# How side chain changes affect a nanobody against a Flavobacteriaceae TonB-dependent receptor

The nanobody covers a patch of beta strands and adjoining loops on a TonB-dependent receptor from Flavobacteriaceae, where hydrophobic side chains lie among lysines and glutamates. The effects on binding described here may be plausible, but both they and the structures are computed, not measured.

Target (possibly a single domain of the receptor): MKQLAILFFILFTTSAIAQDTGLIVGKILDKEMDNTPLPFANVSIKGTSNSVTSDISGMFLFENLKDGDYTLVCNFAGYETKEIKVHVDSYHPAEIKLSLEAFSLPITEVASAQNIDKKEI

Starting nanobody: EVQLVESGGGVVQPGGSLRLSCAASGFTFDDYSMYWYRQAAGIERELIASIGFLGFTRYVDSVKGRFTISRDNSENTMYLQMNSLRAEDTGLYYCARFAPDDDDGVYQWGGPVDYWGQGTLVTVSS

Numbering is sequential along each chain, with no antibody scheme. Every change is in the binder, and each mutant is built from and compared with the working design, meaning the best so far.

## 1. G52I + D103Q

G52 in CDR2 only grazes target E95, while D103 in CDR3 forms a salt bridge with target K31 and rests against S99. The mutant scores below the starting design, which is kept.

No reliable pose emerges. Crowding at position 52 or loss of the charge at 103 could be responsible.

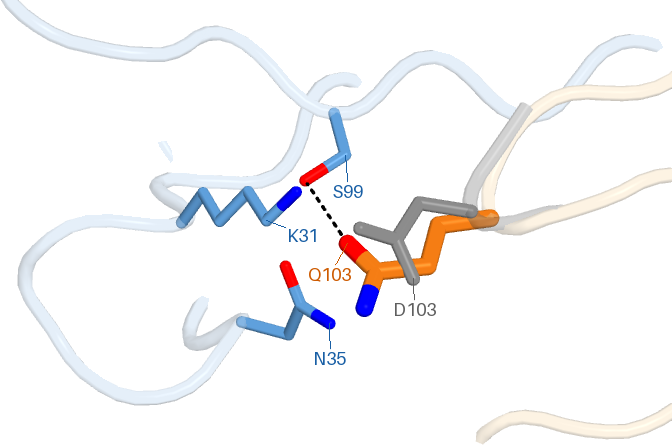
D103Q near target K31, N35 and S99, with the old side chain gray, the new one orange and target residues blue. These views use one predicted model apiece and draw its polar contacts as dashes; the discussion ignores those that don't recur across predictions.

## 2. R58G + P100D

R58 in CDR2 leans on target H92, and P100 in CDR3 has no stable contact. Predicted binding is improved, and both changes carry forward.

D100 forms a salt bridge with target K97. G58 hardly reaches H92, but binder G55 and Y59 gain backbone hydrogen bonds to target E95 and H92, respectively. The new charge pair and a better-seated CDR2 may both contribute.

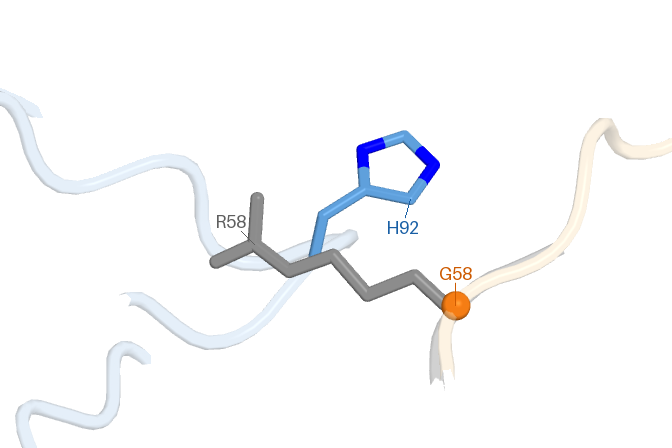
R58G beside target H92, with the old binder laid onto the new pose.

## 3. F53V + F56W

In CDR2, F53 lies across target E95, I96 and K97, while F56 covers target L23, V25, P93 and E95. Predicted affinity is far lower, so neither change stays.

W56 retains the phenylalanine's contacts, but V53 keeps only its backbone hydrogen bond to E95. Binder L54 also loses target M59, and G55 its bond to E95. Valine is probably too short to replace the ring, though tryptophan's bulk may also disturb the loop.

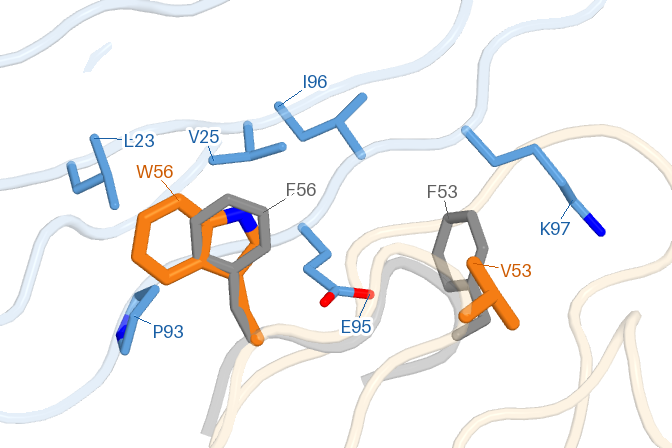
F53V + F56W with target L23, V25, P93, E95, I96 and K97.

## 4. G55P + D100L

The G55 backbone hydrogen bonds to target E95, and D100 pairs with target K97. This mutant is a poorer predicted binder and is dropped.

Both interactions fade to glancing contacts. Proline has no amide hydrogen to donate and leucine has no charge to offer lysine, so either could explain the decline.

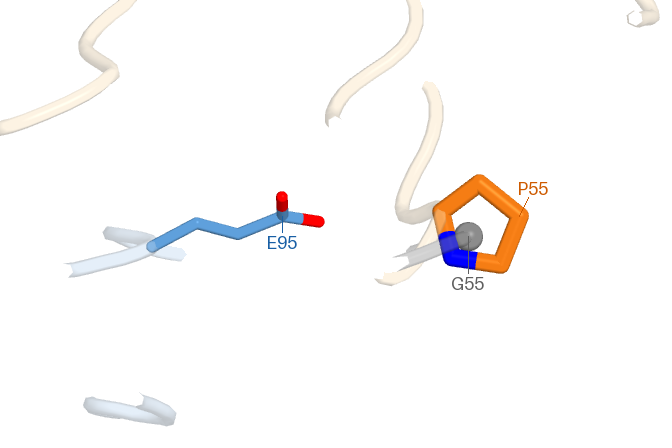
G55P next to target E95.

## 5. D104G + W109R

In CDR3, D104 makes a salt bridge with target K82, touches L98 and hydrogen bonds to the S99 backbone. W109 sits against target H92. The pair scores far below the working design, which stands.

R109 still contacts H92 and adds a hydrogen bond, whereas G104 makes only faint contact. The backbone bonds from binder G55 and Y59 disappear too. Removing the side chain at 104 is a plausible cost, as is adding positive charge near a lysine-rich surface.

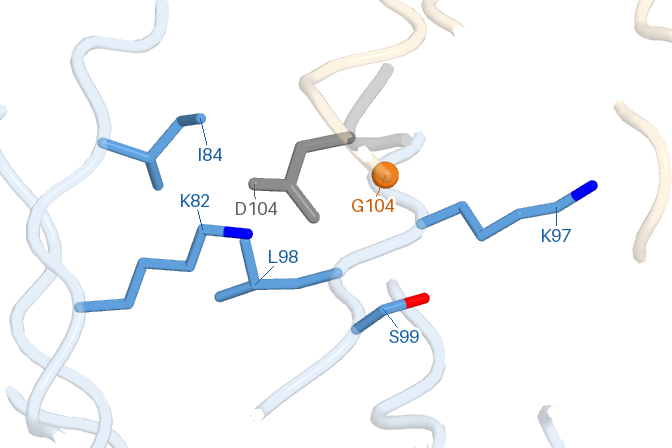
D104G among target K82, I84, K97, L98 and S99.

## 6. G52Q + L54F

G52 just brushes target E95, while L54 nestles against target V25, G26, M59 and E95. Predicted binding is reduced, and the changes are discarded.

F54 keeps the leucine's partners, and Q52 adds a hydrogen bond to the target P93 backbone. However, binder F53 loses target I96 and K97, and G55 loses its E95 bond. The added bulk seems to gain contacts at its neighbors' expense.

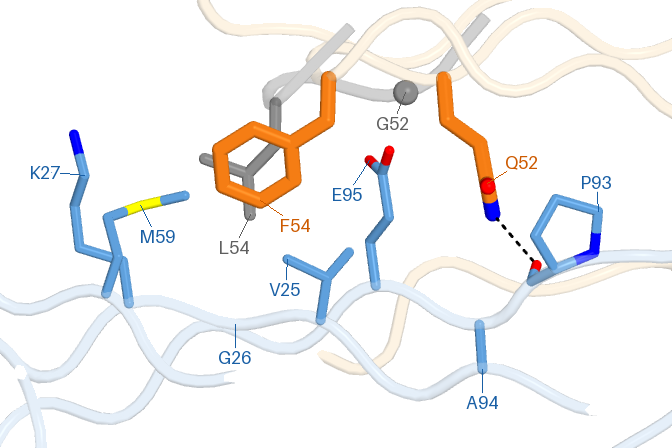
G52Q + L54F with target V25, G26, M59, P93 and E95.

## 7. A99P + D104S

Binder A99 in CDR3 has no lasting target contact, while D104 engages target K82, L98 and S99. The combination is computed to be favorable and becomes the working design.

S104 replaces the K82 salt bridge with a hydrogen bond and retains L98 and S99. Binder D103 now pairs with K82, and D101 gains a backbone bond to target K97. P99 stays off the target but may stiffen the loop. The two contributions cannot be separated.

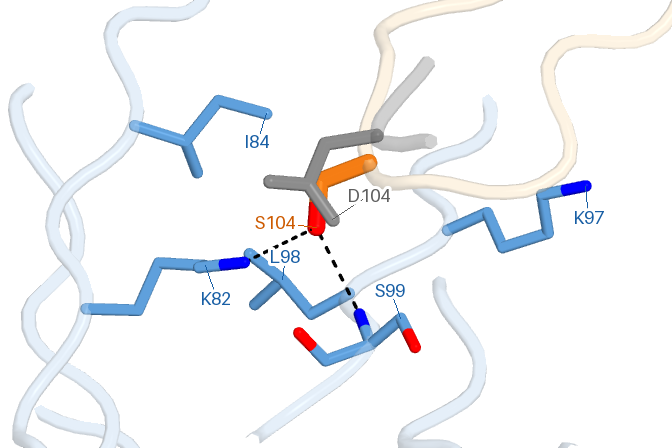
D104S beside target K82, L98 and S99.

## 8. G52N + G105R

G52 lies at the fringe of target E95, and G105 in CDR3 bonds backbone to backbone with target K97. The result is a much poorer predicted binder, which is not kept.

R105 preserves that bond and N52 meets E95, but binder L54 loses E95 and F53 shifts from target K97 to K27. A side chain at 52 may again displace CDR2, while arginine may be repelled by K97 or strain a position suited to glycine.

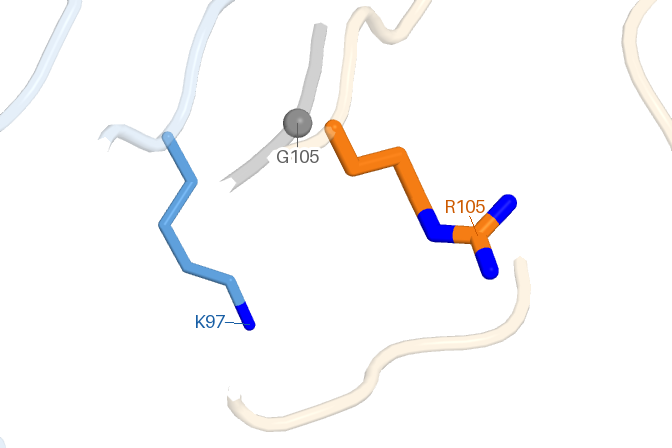
G105R near target K97, with the old binder superimposed on the new pose.

## 9. D103E + S104E

D103 pairs with target K82. S104 hydrogen bonds to target K82 and the S99 backbone and touches L98. Predicted affinity is higher, and both glutamates join the working design.

E103 forms a salt bridge with target K31 and a backbone bond with S99, while E104 keeps only L98. Further hydrogen bonds link binder D31, D102 and Q108 to target K97, N35 and H87, respectively. The longer acids may let CDR3 settle more broadly on the surface.

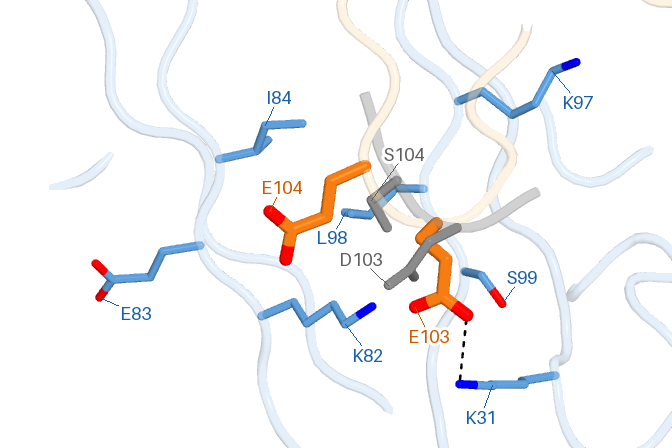
D103E + S104E with target K31, K82, L98 and S99.

## 10. F56K + D102S

F56 covers target L23, V25, P93 and E95, and D102 hydrogen bonds to target N35. Predicted binding is essentially unchanged, so the working design remains.

K56 contacts the same residues, perhaps because its long aliphatic stem substitutes for the ring and its charge suits E95. S102 loses the N35 bond, while binder E104 picks up target I84. These effects may be small or may cancel.

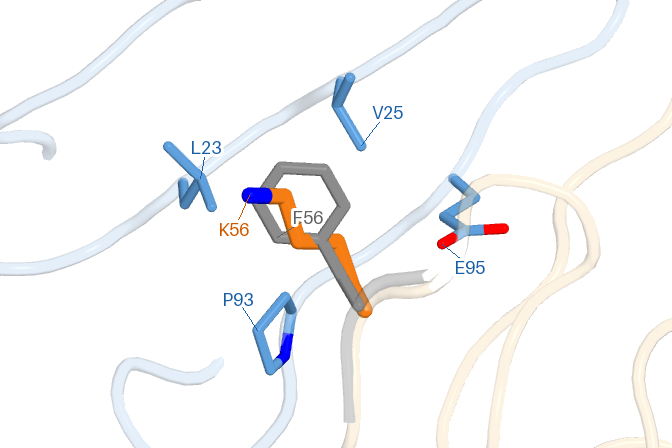
F56K against target L23, V25, P93 and E95.

## 11. E103D + Q108Y

E103 holds target K31 and S99. Q108, also in CDR3, hydrogen bonds to the target H87 backbone and touches A94. This pair is computed to be strongly unfavorable and is left behind.

D103 keeps both interactions, but Y108 finds no consistent partner, and binder D31 and D102 lose their hydrogen bonds. That points toward the loss of glutamine's amide, although the shorter acid could also shift the loop.

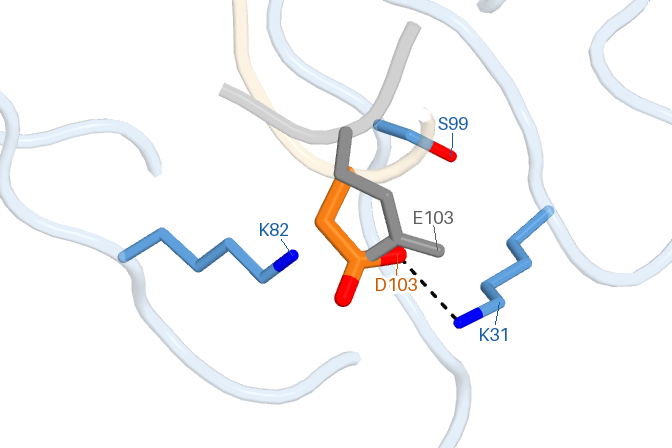
E103D near target K31, K82 and S99.

## 12. F56M + Y59R

F56 rests on target L23, V25, P93 and E95, while Y59 bonds to target H92 through its backbone. The mutant scores about level with the working design and does not replace it.

M56 gives up only L23, and R59 maintains the H92 bond. A flexible hydrophobic chain apparently suffices at 56, and a backbone contact need not depend on the side chain at 59.

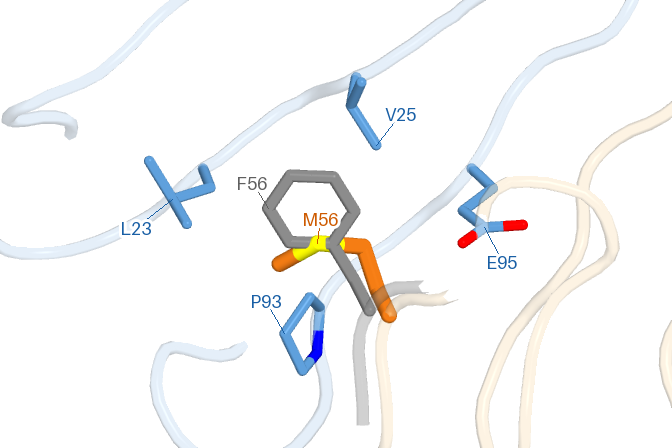
F56M with target L23, V25, P93 and E95.

## 13. E103I + V106N

E103 pairs with target K31 and bonds to S99, while V106 in CDR3 tucks against target I84 and I96. Predicted affinity is much lower, and neither change is adopted.

I103 keeps the backbone bond without the salt bridge, and N106 loses I96. Binder D102 and Q108 also lose their contacts. Placing a polar amide beside isoleucines is probably costly, as is removing the charge pair.

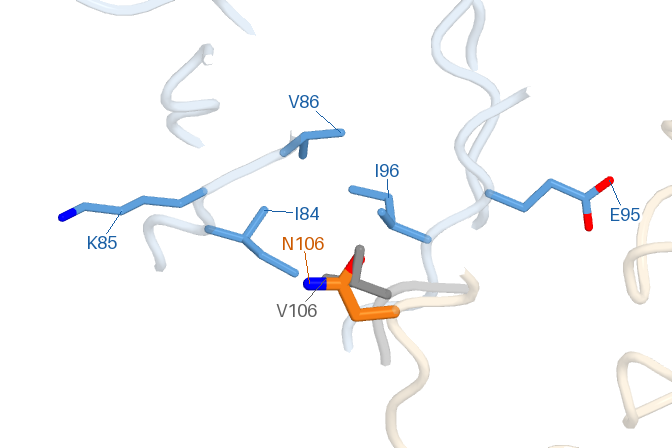
V106N among target I84, V86 and I96.

## 14. F53H + Y107H

F53 spans target E95, I96 and K97, and Y107 in CDR3 lies against E95 and K97. Predicted binding is sharply reduced, so both original residues stay.

Each histidine retains its backbone bond to E95 but loses the packing. The smaller, more polar rings likely cover the aliphatic parts of this strand less well.

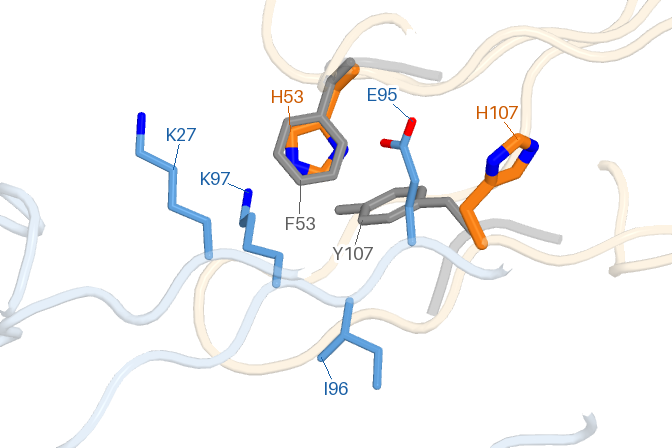
F53H + Y107H with target K27, E95, I96 and K97.

## 15. L54K + W109T

L54 contacts target V25, G26, M59 and E95, and W109 leans on target H92. The mutant scores far below the working design and is set aside.

Its pose is too uncertain to assign contacts. Lysine may be hard to bury on the hydrophobic patch, and threonine offers H92 much less surface than tryptophan.

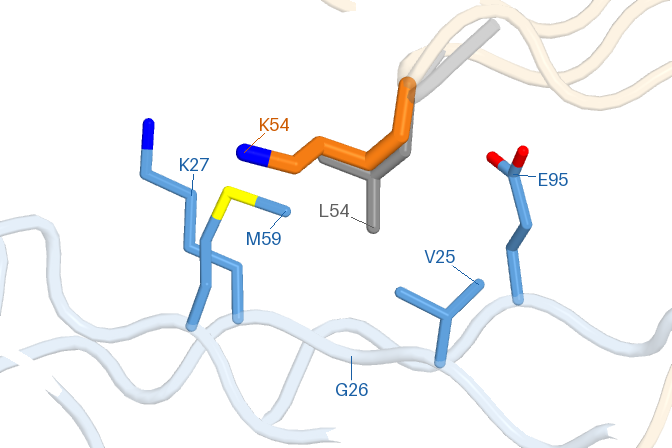
L54K near target V25, G26, M59 and E95, with the mutant laid onto the earlier design's pose.

## 16. L54H + F56Y

Together, L54 and F56 cover target L23, V25, G26, M59 and P93, and both backbones bond to E95. This is a far poorer predicted binder, leaving the working design in place.

H54 has no stable contact and Y56 retains only L23. Binder F53 moves from target E95 to M59. The added polarity may unseat CDR2, though neither change is tested alone.

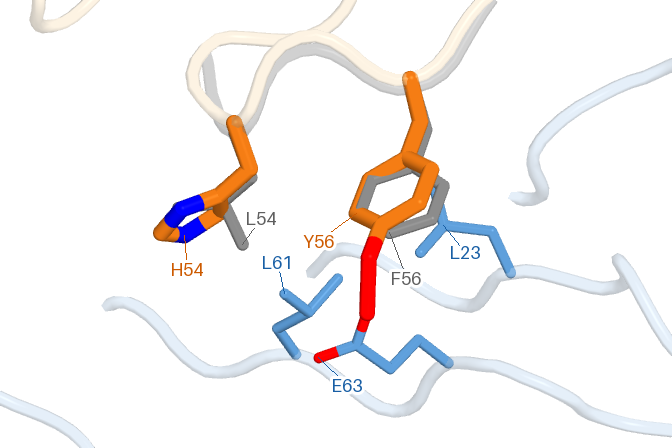
L54H + F56Y near target L23, L61 and E63, with the old binder overlaid on the new pose.

## What this target wants from a binder

The best design is mutant 9, which scores far above the start and has a confidently predicted interface. Relative to the start, it carries R58G + A99P + P100D + D103E + D104E.

Final sequence: EVQLVESGGGVVQPGGSLRLSCAASGFTFDDYSMYWYRQAAGIERELIASIGFLGFTGYVDSVKGRFTISRDNSENTMYLQMNSLRAEDTGLYYCARFPDDDEEGVYQWGGPVDYWGQGTLVTVSS

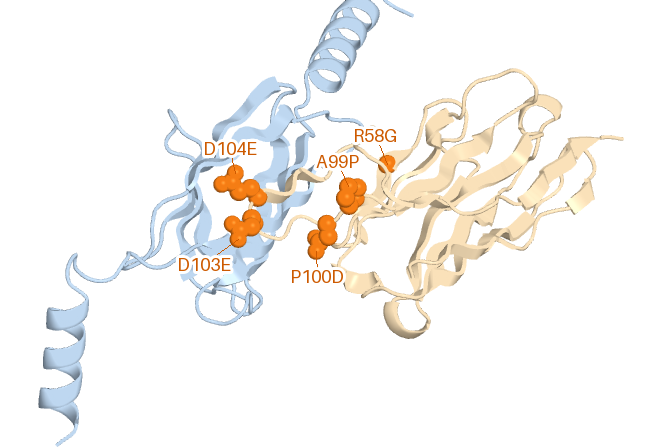
The final complex, with the target pale blue, the binder pale orange and side chains that differ from the start as orange spheres.

Because the changes came in pairs, preferences at single positions are inferences. The predictions favor a binder that grips the target strand from E95 to S99. The backbone of binder residues 53 to 56 bonds to target E95, while binder E103, G105 and Y107 pair with the target backbone at S99, K97 and E95.

Around those bonds, they favor large aromatics at binder 53, 107 and probably 109, leucine at 54 and valine at 106. Acids at binder 100 and 103 suit target K97 and K31, and glutamine at 108 reaches target H87. Binder 104 appears to need a side chain that meets target L98 more than it needs a salt bridge. Position 56 is more forgiving, accepting lysine or methionine.

The predictions argue against replacing binder glycines 52, 55 and 105, shrinking the rings at 53 and 107, putting polar groups at 54 or 106, or neutralizing the acids at 100 and 103.